Nanobody substitutions at an interface with ribosomal protein eS24

The target was small ribosomal subunit protein eS24 from the TACK group, possibly a single domain of it: MMLMQYQVKVLRDVENKVLNRRELILRIHHANTRTPTRAEVRELASSMFSAPQNLIVVRSLKTITGTNVTEAHVHIYRDEKTLEEVEPKHVKIRNFGKREEEKEEGKRAEKKGRK

The starting nanobody, numbered sequentially rather than by an antibody scheme, was: QWQLVESGGGLVQAGGSLRLSCTASGFDSNIFMRGWYRQTAGNEREWVAFISKYGFIYYADSVKGRFTISRDNAKNTVYLQMNSLKPEDTAVYYCAARLSSRNATSWGQGTPVTVSS

A model of the two together, with the target as the first chain:
């Protein structure tokens, strides 16, 4: 069987009013297929919840050893500023890569030095 | 300007089948993300199925084994084959798409499906 098909159930869906983010736990059944990557889970969550992918963070992916089940802990932010302020740097790098954040930091440092 | 056009809805008896189509017009490249939602009166839209840009397919648990999503990239069309229909599948079905990871979701007008007992 070569079709990559998954069944998805939302186990938890709560609004965290202190951190201003939506927190989800997704159960993904992936019989005869590989575990989804973080990028694929962000794409899925974007479809499920009608949210731009740059506002979605996969905090963790946990596959239960010996099963075809992965649990994904996903955060969805209302805006990019909140995401930047709340998510730890290492989680942002794992989801979006290091280059985008280094590029933005370099631009800010460059602008300060130009003065 | 680009649009999503759904078709294929209608009235069907429980246990029957329908095939929905959604064609994207007005753009010349890959649709970034494609999916189906449904909505009953007085409720929020419920996600049904999603096909990723890489061809990976995801279904809501409520349609497990009954619905099949597929696509024809040459026609910019996605399909939803709905089998073993139940009265609780009665809804307006919407196609949804995004052109990039940062774009808002674009919606079609919807196609009504009624499943009678």
């Amino acid at each position: 069987m070569m079709l990559m098909q998954y069944q998805v159930k939302v186990l938890r869906d709560v609004e965290n009013k202190v951190l201003n983010r939506r927190e989800l736990i997704l159960r993904i059944h992936h019989a005869n297929t590989r575990t989804p990557t973080r990028a694929e889970v962000r794409e899925l969550a974007s479809s499920m919840f009608s949210a731009p992918q740059n506002l979605i963070v996969v905090r963790s992916l946990k596959t239960i050893t010996g099963t075809n089940v992965t649990e994904a802990h996903v955060h969805i932010y209302r805006d990019e500023k909140t995401l930047e302020e709340v998510e730890p740097k290492h989680v942002k790098i794992r989801n979006f890569g290091k280059r985008e954040e280094e590029k933005e930091e370099g631009k800010r440092a460059e602008k300060k030095g130009r003065k | 300007q680009w649009q999503l056009v759904e078709s294929g809805g209608g009235l069907v008896q429980a246990g029957g089948s329908l095939r929905l189509s959604c064609t994207a017009s007005g753009f010349d490249s890959n649709i970034f993300m494609r999916g189906w939602y449904r909505q009953t009166a007085g409720n929020e839209r419920e996600w049904v199925a999603f096909i990723s840009k890489y061809g990976f397919i995801y279904y809501a648990d409520s349609v497990k084994g009954r619905f099949t999503i597929s696509r024809d990239n040459a026609k910019n069309t996605v399909y939803l084959q709905m089998n073993s229909l139940k009265p609780e599948d009665t809804a307006v079905y919407y196609c949804a798409a995004r052109l990039s990871s940062r774009n808002a979701t674009s919606w079609g007008q919807g196609t009504p499906v009624t499943v009678s007992s």

All structures and effects on binding described here were computational predictions, not measurements.

The first candidate was S52N/I57W/Y58V, in the binder's CDR2. S52 had grazed target E43, I57 had made backbone hydrogen bonds with target M4 and Y6, and Y58 had rested against target Y6, V8 and L44. Predicted affinity was far lower than the start's, and the binder could not be placed reliably. Losing the ring at 58 may have mattered, but the three effects could not be separated.

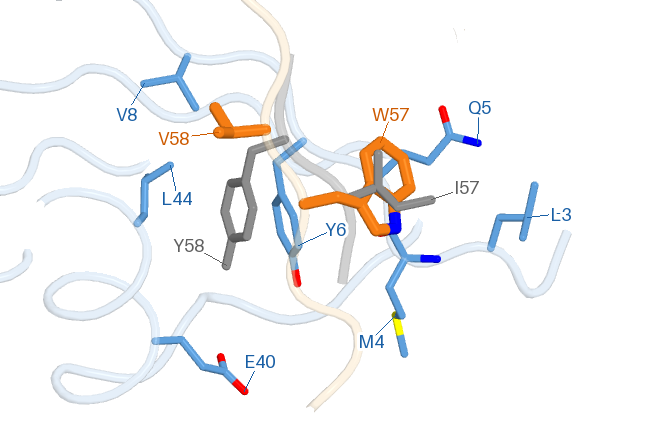
I57W and Y58V laid onto the earlier pose near target Y6, V8 and L44, with old side chains gray, new ones orange and target residues blue. Each close-up shows one of several predicted models, with close polar atoms joined by dashes; the text goes by what most predictions agree on, which may be fewer bonds.

I57Y/Y59L changed two binder residues that paired with a target strand, I57 through the backbone of M4 and Y6, and Y59 through that of Y6 and V8. The candidate came out about level in the prediction, so the start remained the running best. Both replacements kept those hydrogen bonds and touched target Q5. Backbone pairing needs no particular side chain, which probably explained the tolerance.

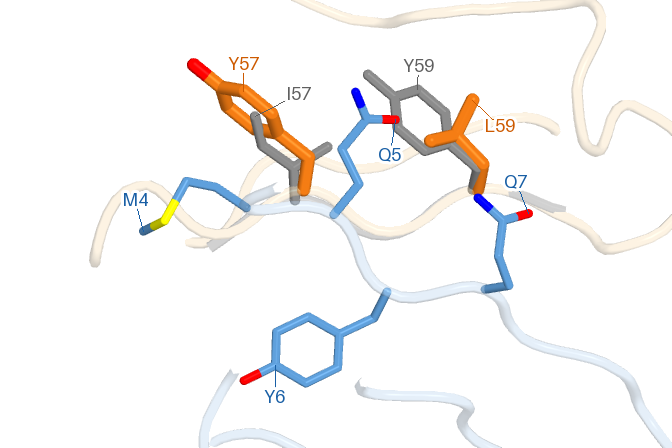
I57Y and Y59L along target residues M4 to Q7.

F56I put a smaller, branched side chain in place of a CDR2 ring that lay against target M4, Y6 and E40. Predicted affinity was higher, and this became the running best. Isoleucine touched the same residues, while contacts elsewhere were both gained and lost. It may simply have fitted the space better.

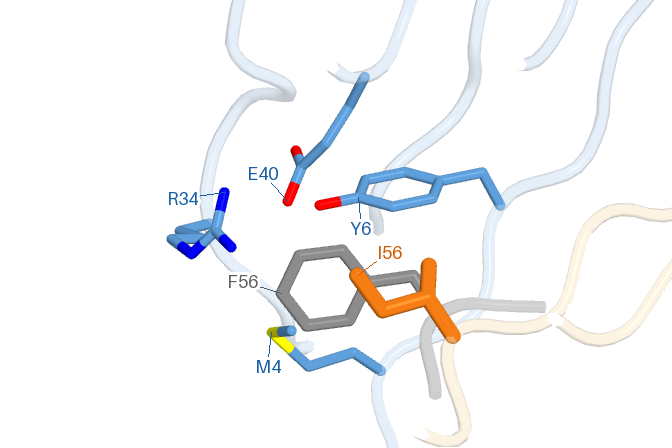
F56I beside target M4, Y6, R34 and E40.

F50K replaced a CDR2 phenylalanine that sat against L44, S47 and M48 on a target helix. It came out far behind in the prediction, with no dependable pose. A likely reason was the cost of burying a charge against a largely nonpolar patch.

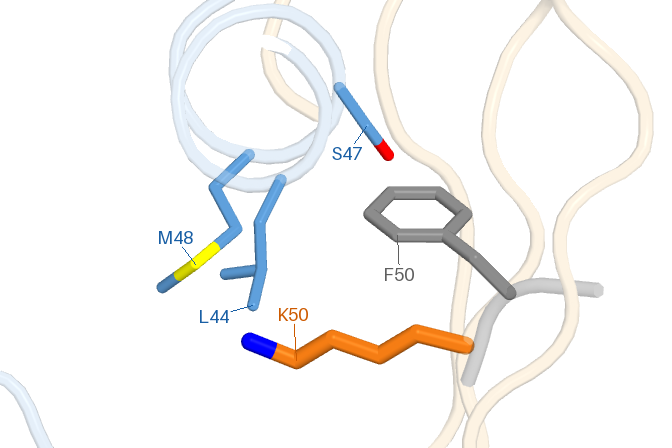
F50K facing target L44, S47 and M48.

I57Q/Y58L/Y59R rewrote the binder's pairing segment, where I57 and Y59 bonded to the target backbone and Y58 touched target Y6 and L44. Predicted affinity was much lower, and no clear binding geometry emerged. Backbone pairing apparently needed support from suitable side chains, though this candidate could not show which.

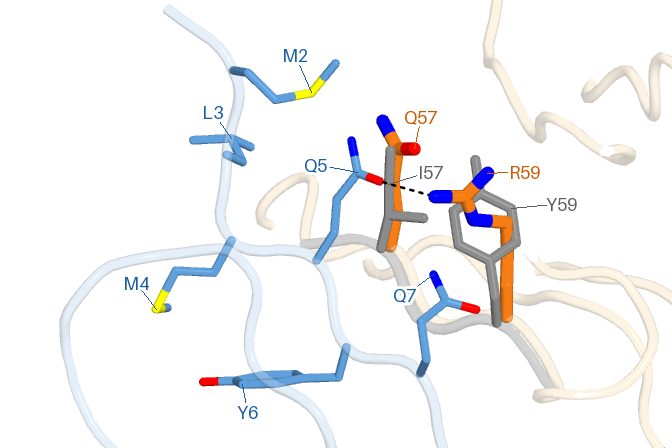
I57Q and Y59R alongside target residues M2 to Q7.

Y59W enlarged a binder ring that lay across target Q5 and Q7. Predicted affinity was essentially unchanged, and tyrosine stayed. The tryptophan kept the backbone pairing and made a hydrogen bond to target Q5, while binder F50 lost contact with target L44. The position seemed to have room for a larger ring without rewarding it.

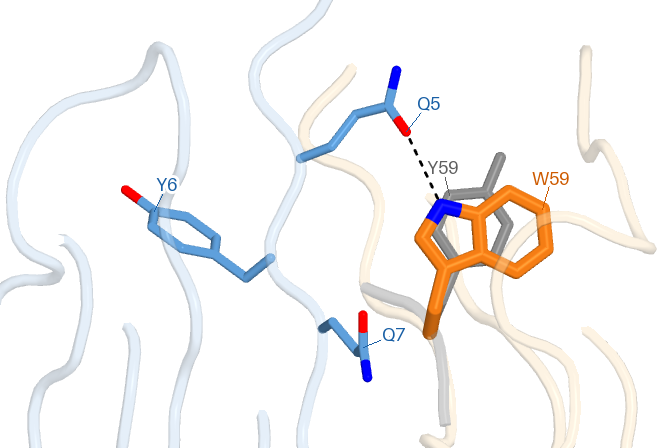
Y59W over target Q5, Y6 and Q7.

I57Y was then tried alone, where the binder's isoleucine touched target L3 and Q5 and paired with M4 and Y6. It came out ahead in the prediction and joined F56I in the running best. The local contacts were the same, but binder Y37 gained a hydrogen bond to target S47, and binder F50 and K53 engaged target E43. The benefit may have come from a small shift in how the whole binder sat.

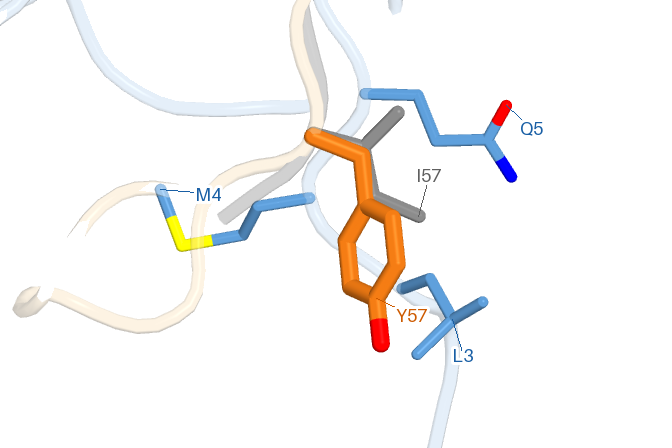
I57Y next to target L3, M4 and Q5.

Y54N/G55K altered the CDR2 turn, where Y54 leaned on target E40 and E43 and G55 only brushed target M4. The prediction was roughly a tie, and neither substitution was kept. Both new residues made only glancing contact. Binder Y58 gained a hydrogen bond to target E43 as binder M33 and F50 lost touch with it, so gains and losses may have cancelled.

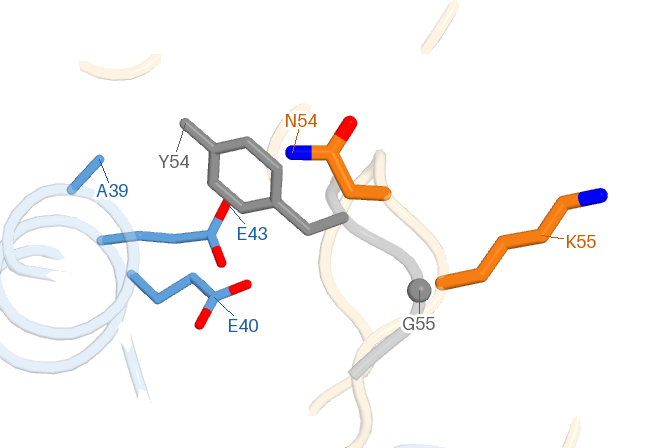
Y54N and G55K near target A39, E40 and E43.

S52D changed the small binder serine at the edge of target E43. Predicted affinity was far lower, and the pose became uncertain. Repulsion between two acidic side chains was a plausible cause. So was crowding, which would also fit the earlier candidate carrying S52N.

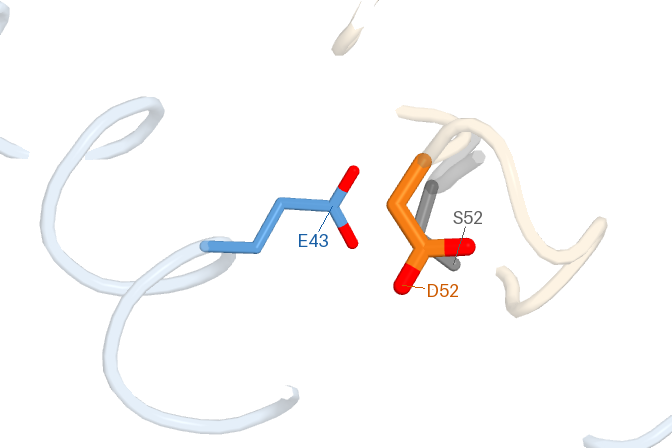
S52D laid onto the earlier pose beside target E43.

I56F restored the starting phenylalanine where the binder's isoleucine met target M4, Y6 and E40. This came out far behind the running best in the prediction. The ring kept those neighbours and also reached target R34, but binder M33 lost contact with target E43, and binder Y37 lost a hydrogen bond to target S47. Extra bulk here may have disturbed the fit along the helix.

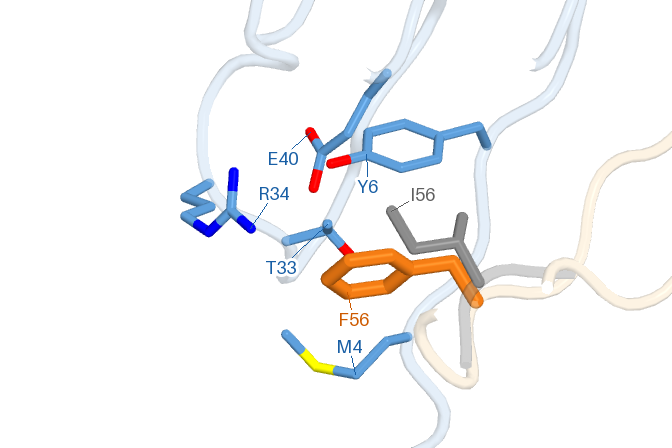
I56F among target M4, Y6, R34 and E40.

R98A/S100Y/T105P fell in the binder's CDR3. R98 had formed a hydrogen bond with target S46, S100 had no steady partner, and T105 had skimmed target S50. Predicted affinity was much lower, with no trustworthy model of the complex. The missing arginine bond, the added bulk or a loop constrained by proline could each have contributed.

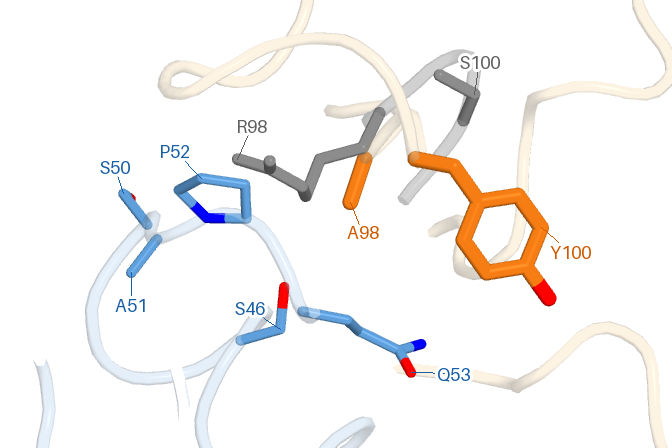
R98A and S100Y near target S46 and residues S50 to Q53.

Y58L, on its own, replaced the binder tyrosine that covered target Y6, V8 and L44. The candidate came out far behind in the prediction and could not be positioned with confidence. Leucine is hydrophobic too, so the patch probably needed the reach and flat face of an aromatic ring. That loss could also have been enough to sink the earlier combinations with valine or leucine here.

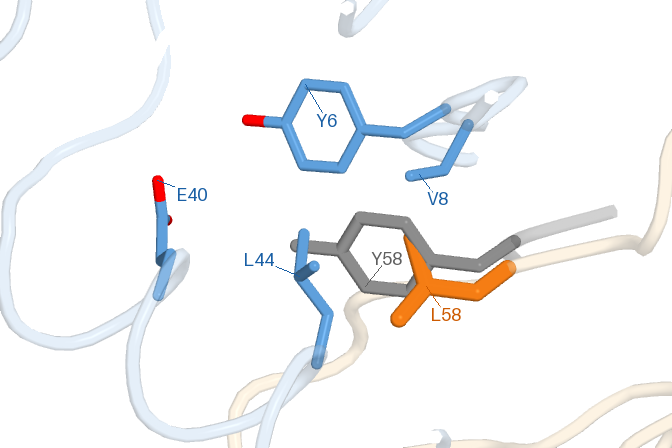
Y58L facing target Y6, V8, E40 and L44.

Y54R/I56F changed binder Y54, which touched target E40 and E43, and binder I56, which touched target M4, Y6 and E40. Predicted affinity was lower. R54 formed a salt bridge with target E43, while F56 lacked the contact with target Y6. The setback was smaller than with I56F alone, suggesting that the arginine offset part of the ring's cost.

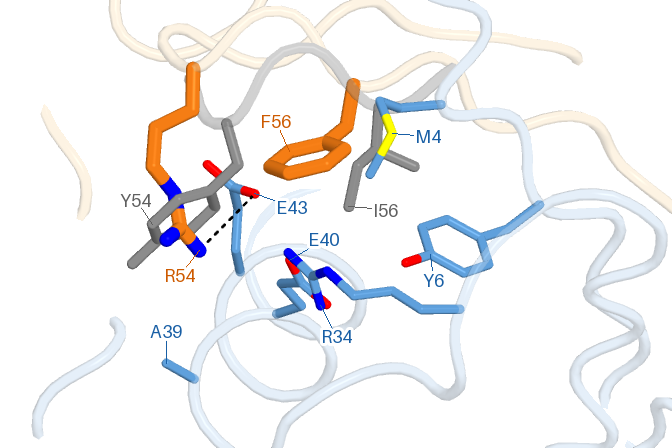
I56F and Y54R near target M4, Y6, E40 and E43.

I56Y/R102Y replaced that same binder isoleucine along with a CDR3 arginine that scarcely reached target N54. The pair came out far behind in the prediction. Y56 added a hydrogen bond to target R34 and Y102 settled against target N54, but binder Y58 lost contact with target V8. This fitted the idea that rings suited position 56 poorly, although Y102 may have shared the blame.

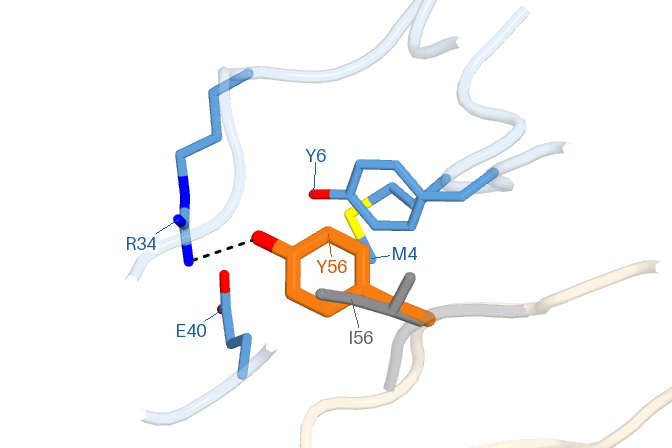
I56Y beside target M4, Y6, R34 and E40.

M33N shortened a CDR1 side chain that lay along target E43, S46 and S47. Predicted affinity was far lower, and no reliable pose remained. Flexible methionine probably filled a space against the helix that short, polar asparagine could not.

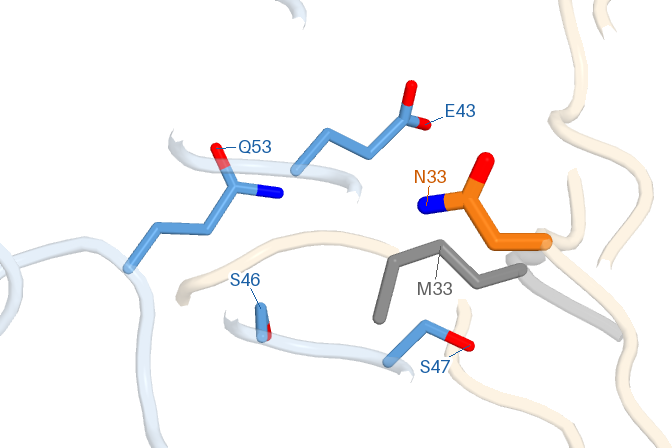
M33N laid onto the earlier pose near target E43, S46, S47 and Q53.

F50Y/Y57V/Y58F combined three CDR2 substitutions. F50 had touched target E43, L44 and S47, Y57 had lain on target L3 and Q5, and Y58 had covered target Y6, V8 and L44. Predicted affinity was higher, and all three entered the running best. Y50 added a hydrogen bond to target E43, V57 preserved the backbone pairing, and F58 kept its predecessor's partners, while binder Y54 lost contact with target E40. The new hydroxyl or valine's preference for strands may have helped, but neither was tested alone.

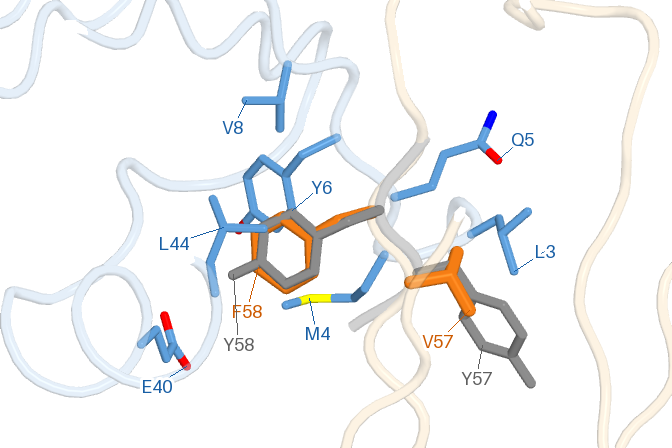
Y57V and Y58F against target residues L3 to Y6, V8 and L44.

Y54N/F58Y replaced binder Y54, now without a steady target contact, and returned a hydroxyl to the ring that sat on target Y6, V8 and L44. The candidate came out ahead in the prediction and became the running best. Binder N54 had no steady partner either, and Y58 touched the same residues as F58, so the contacts did not explain the gain.

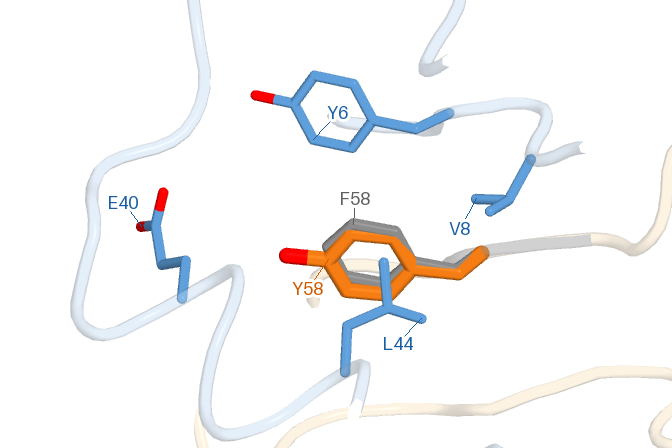
F58Y beside target Y6, V8, E40 and L44.

Y50W/Y58F changed two binder tyrosines, one on target E43, L44 and S47 and the other on target Y6, V8 and L44. Predicted affinity was much lower. F58 retained its contacts, but W50 touched only target S47. Tryptophan may have been too large to sit well against the helix, though removing the hydroxyl at 58 could also have cost something.

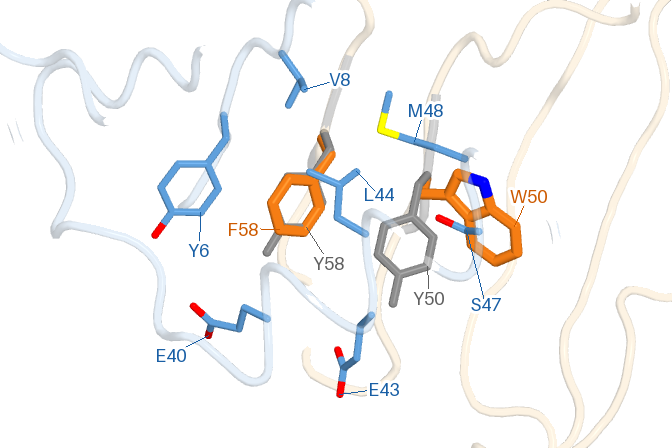
Y58F and Y50W near target Y6, V8, E43, L44 and S47.

V57T/R98M/T105P spanned the binder's CDR2 and CDR3. V57 had touched target L3 and Q5, R98 had bonded to target S46 and the backbone of A51, and T105 had brushed target S50. It came out far behind in the prediction. T57 kept the backbone pairing and added a bond to target M4 but lost valine's packing, P105 rested on target S50, and M98 hardly reached target S46. The lost arginine bonds were a plausible cause, but both candidates that removed R98 also carried T105P.

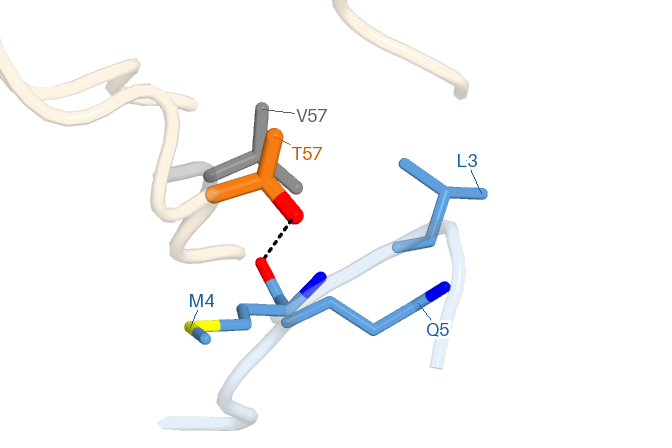
V57T next to target L3, M4 and Q5.

The best design overall carried F50Y/Y54N/F56I/I57V relative to the start, and its predicted affinity was far higher, with a confidently modelled interface. Its sequence was: QWQLVESGGGLVQAGGSLRLSCTASGFDSNIFMRGWYRQTAGNEREWVAYISKNGIVYYADSVKGRFTISRDNAKNTVYLQMNSLKPEDTAVYYCAARLSSRNATSWGQGTPVTVSS

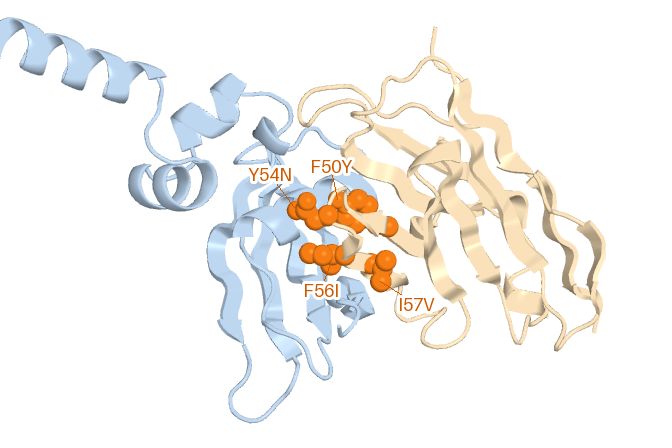
The whole final complex, with the target pale blue, the binder pale orange and side chains that differ from the start as orange spheres.

Against this target, the predictions favored a binder that paired with the backbone of target M4, Y6 and V8 through positions 57, 59 and 61, while covering the neighbouring helix. They favored isoleucine over a ring at binder position 56, an aromatic residue at 58, and phenylalanine or tyrosine at 50, with tyrosine at both 50 and 58 in the best design. Position 57 accommodated valine, isoleucine or tyrosine, and 59 tolerated tyrosine, tryptophan or leucine. Binder M33, Y37, W47 and R98 also met the helix around target S46 and S47, while binder F32, S101 and R102 reached target Q53 and N54, although of these only M33 was varied alone.

The predictions argued against lysine at binder position 50, aspartate at 52, asparagine at 33, phenylalanine at 56 and leucine at 58. With less certainty, because they came only in combinations, they also disfavored tryptophan at 50, tyrosine at 56, and removing R98 while adding proline at 105. Side chains that fitted the available space appeared to count for more than added contacts.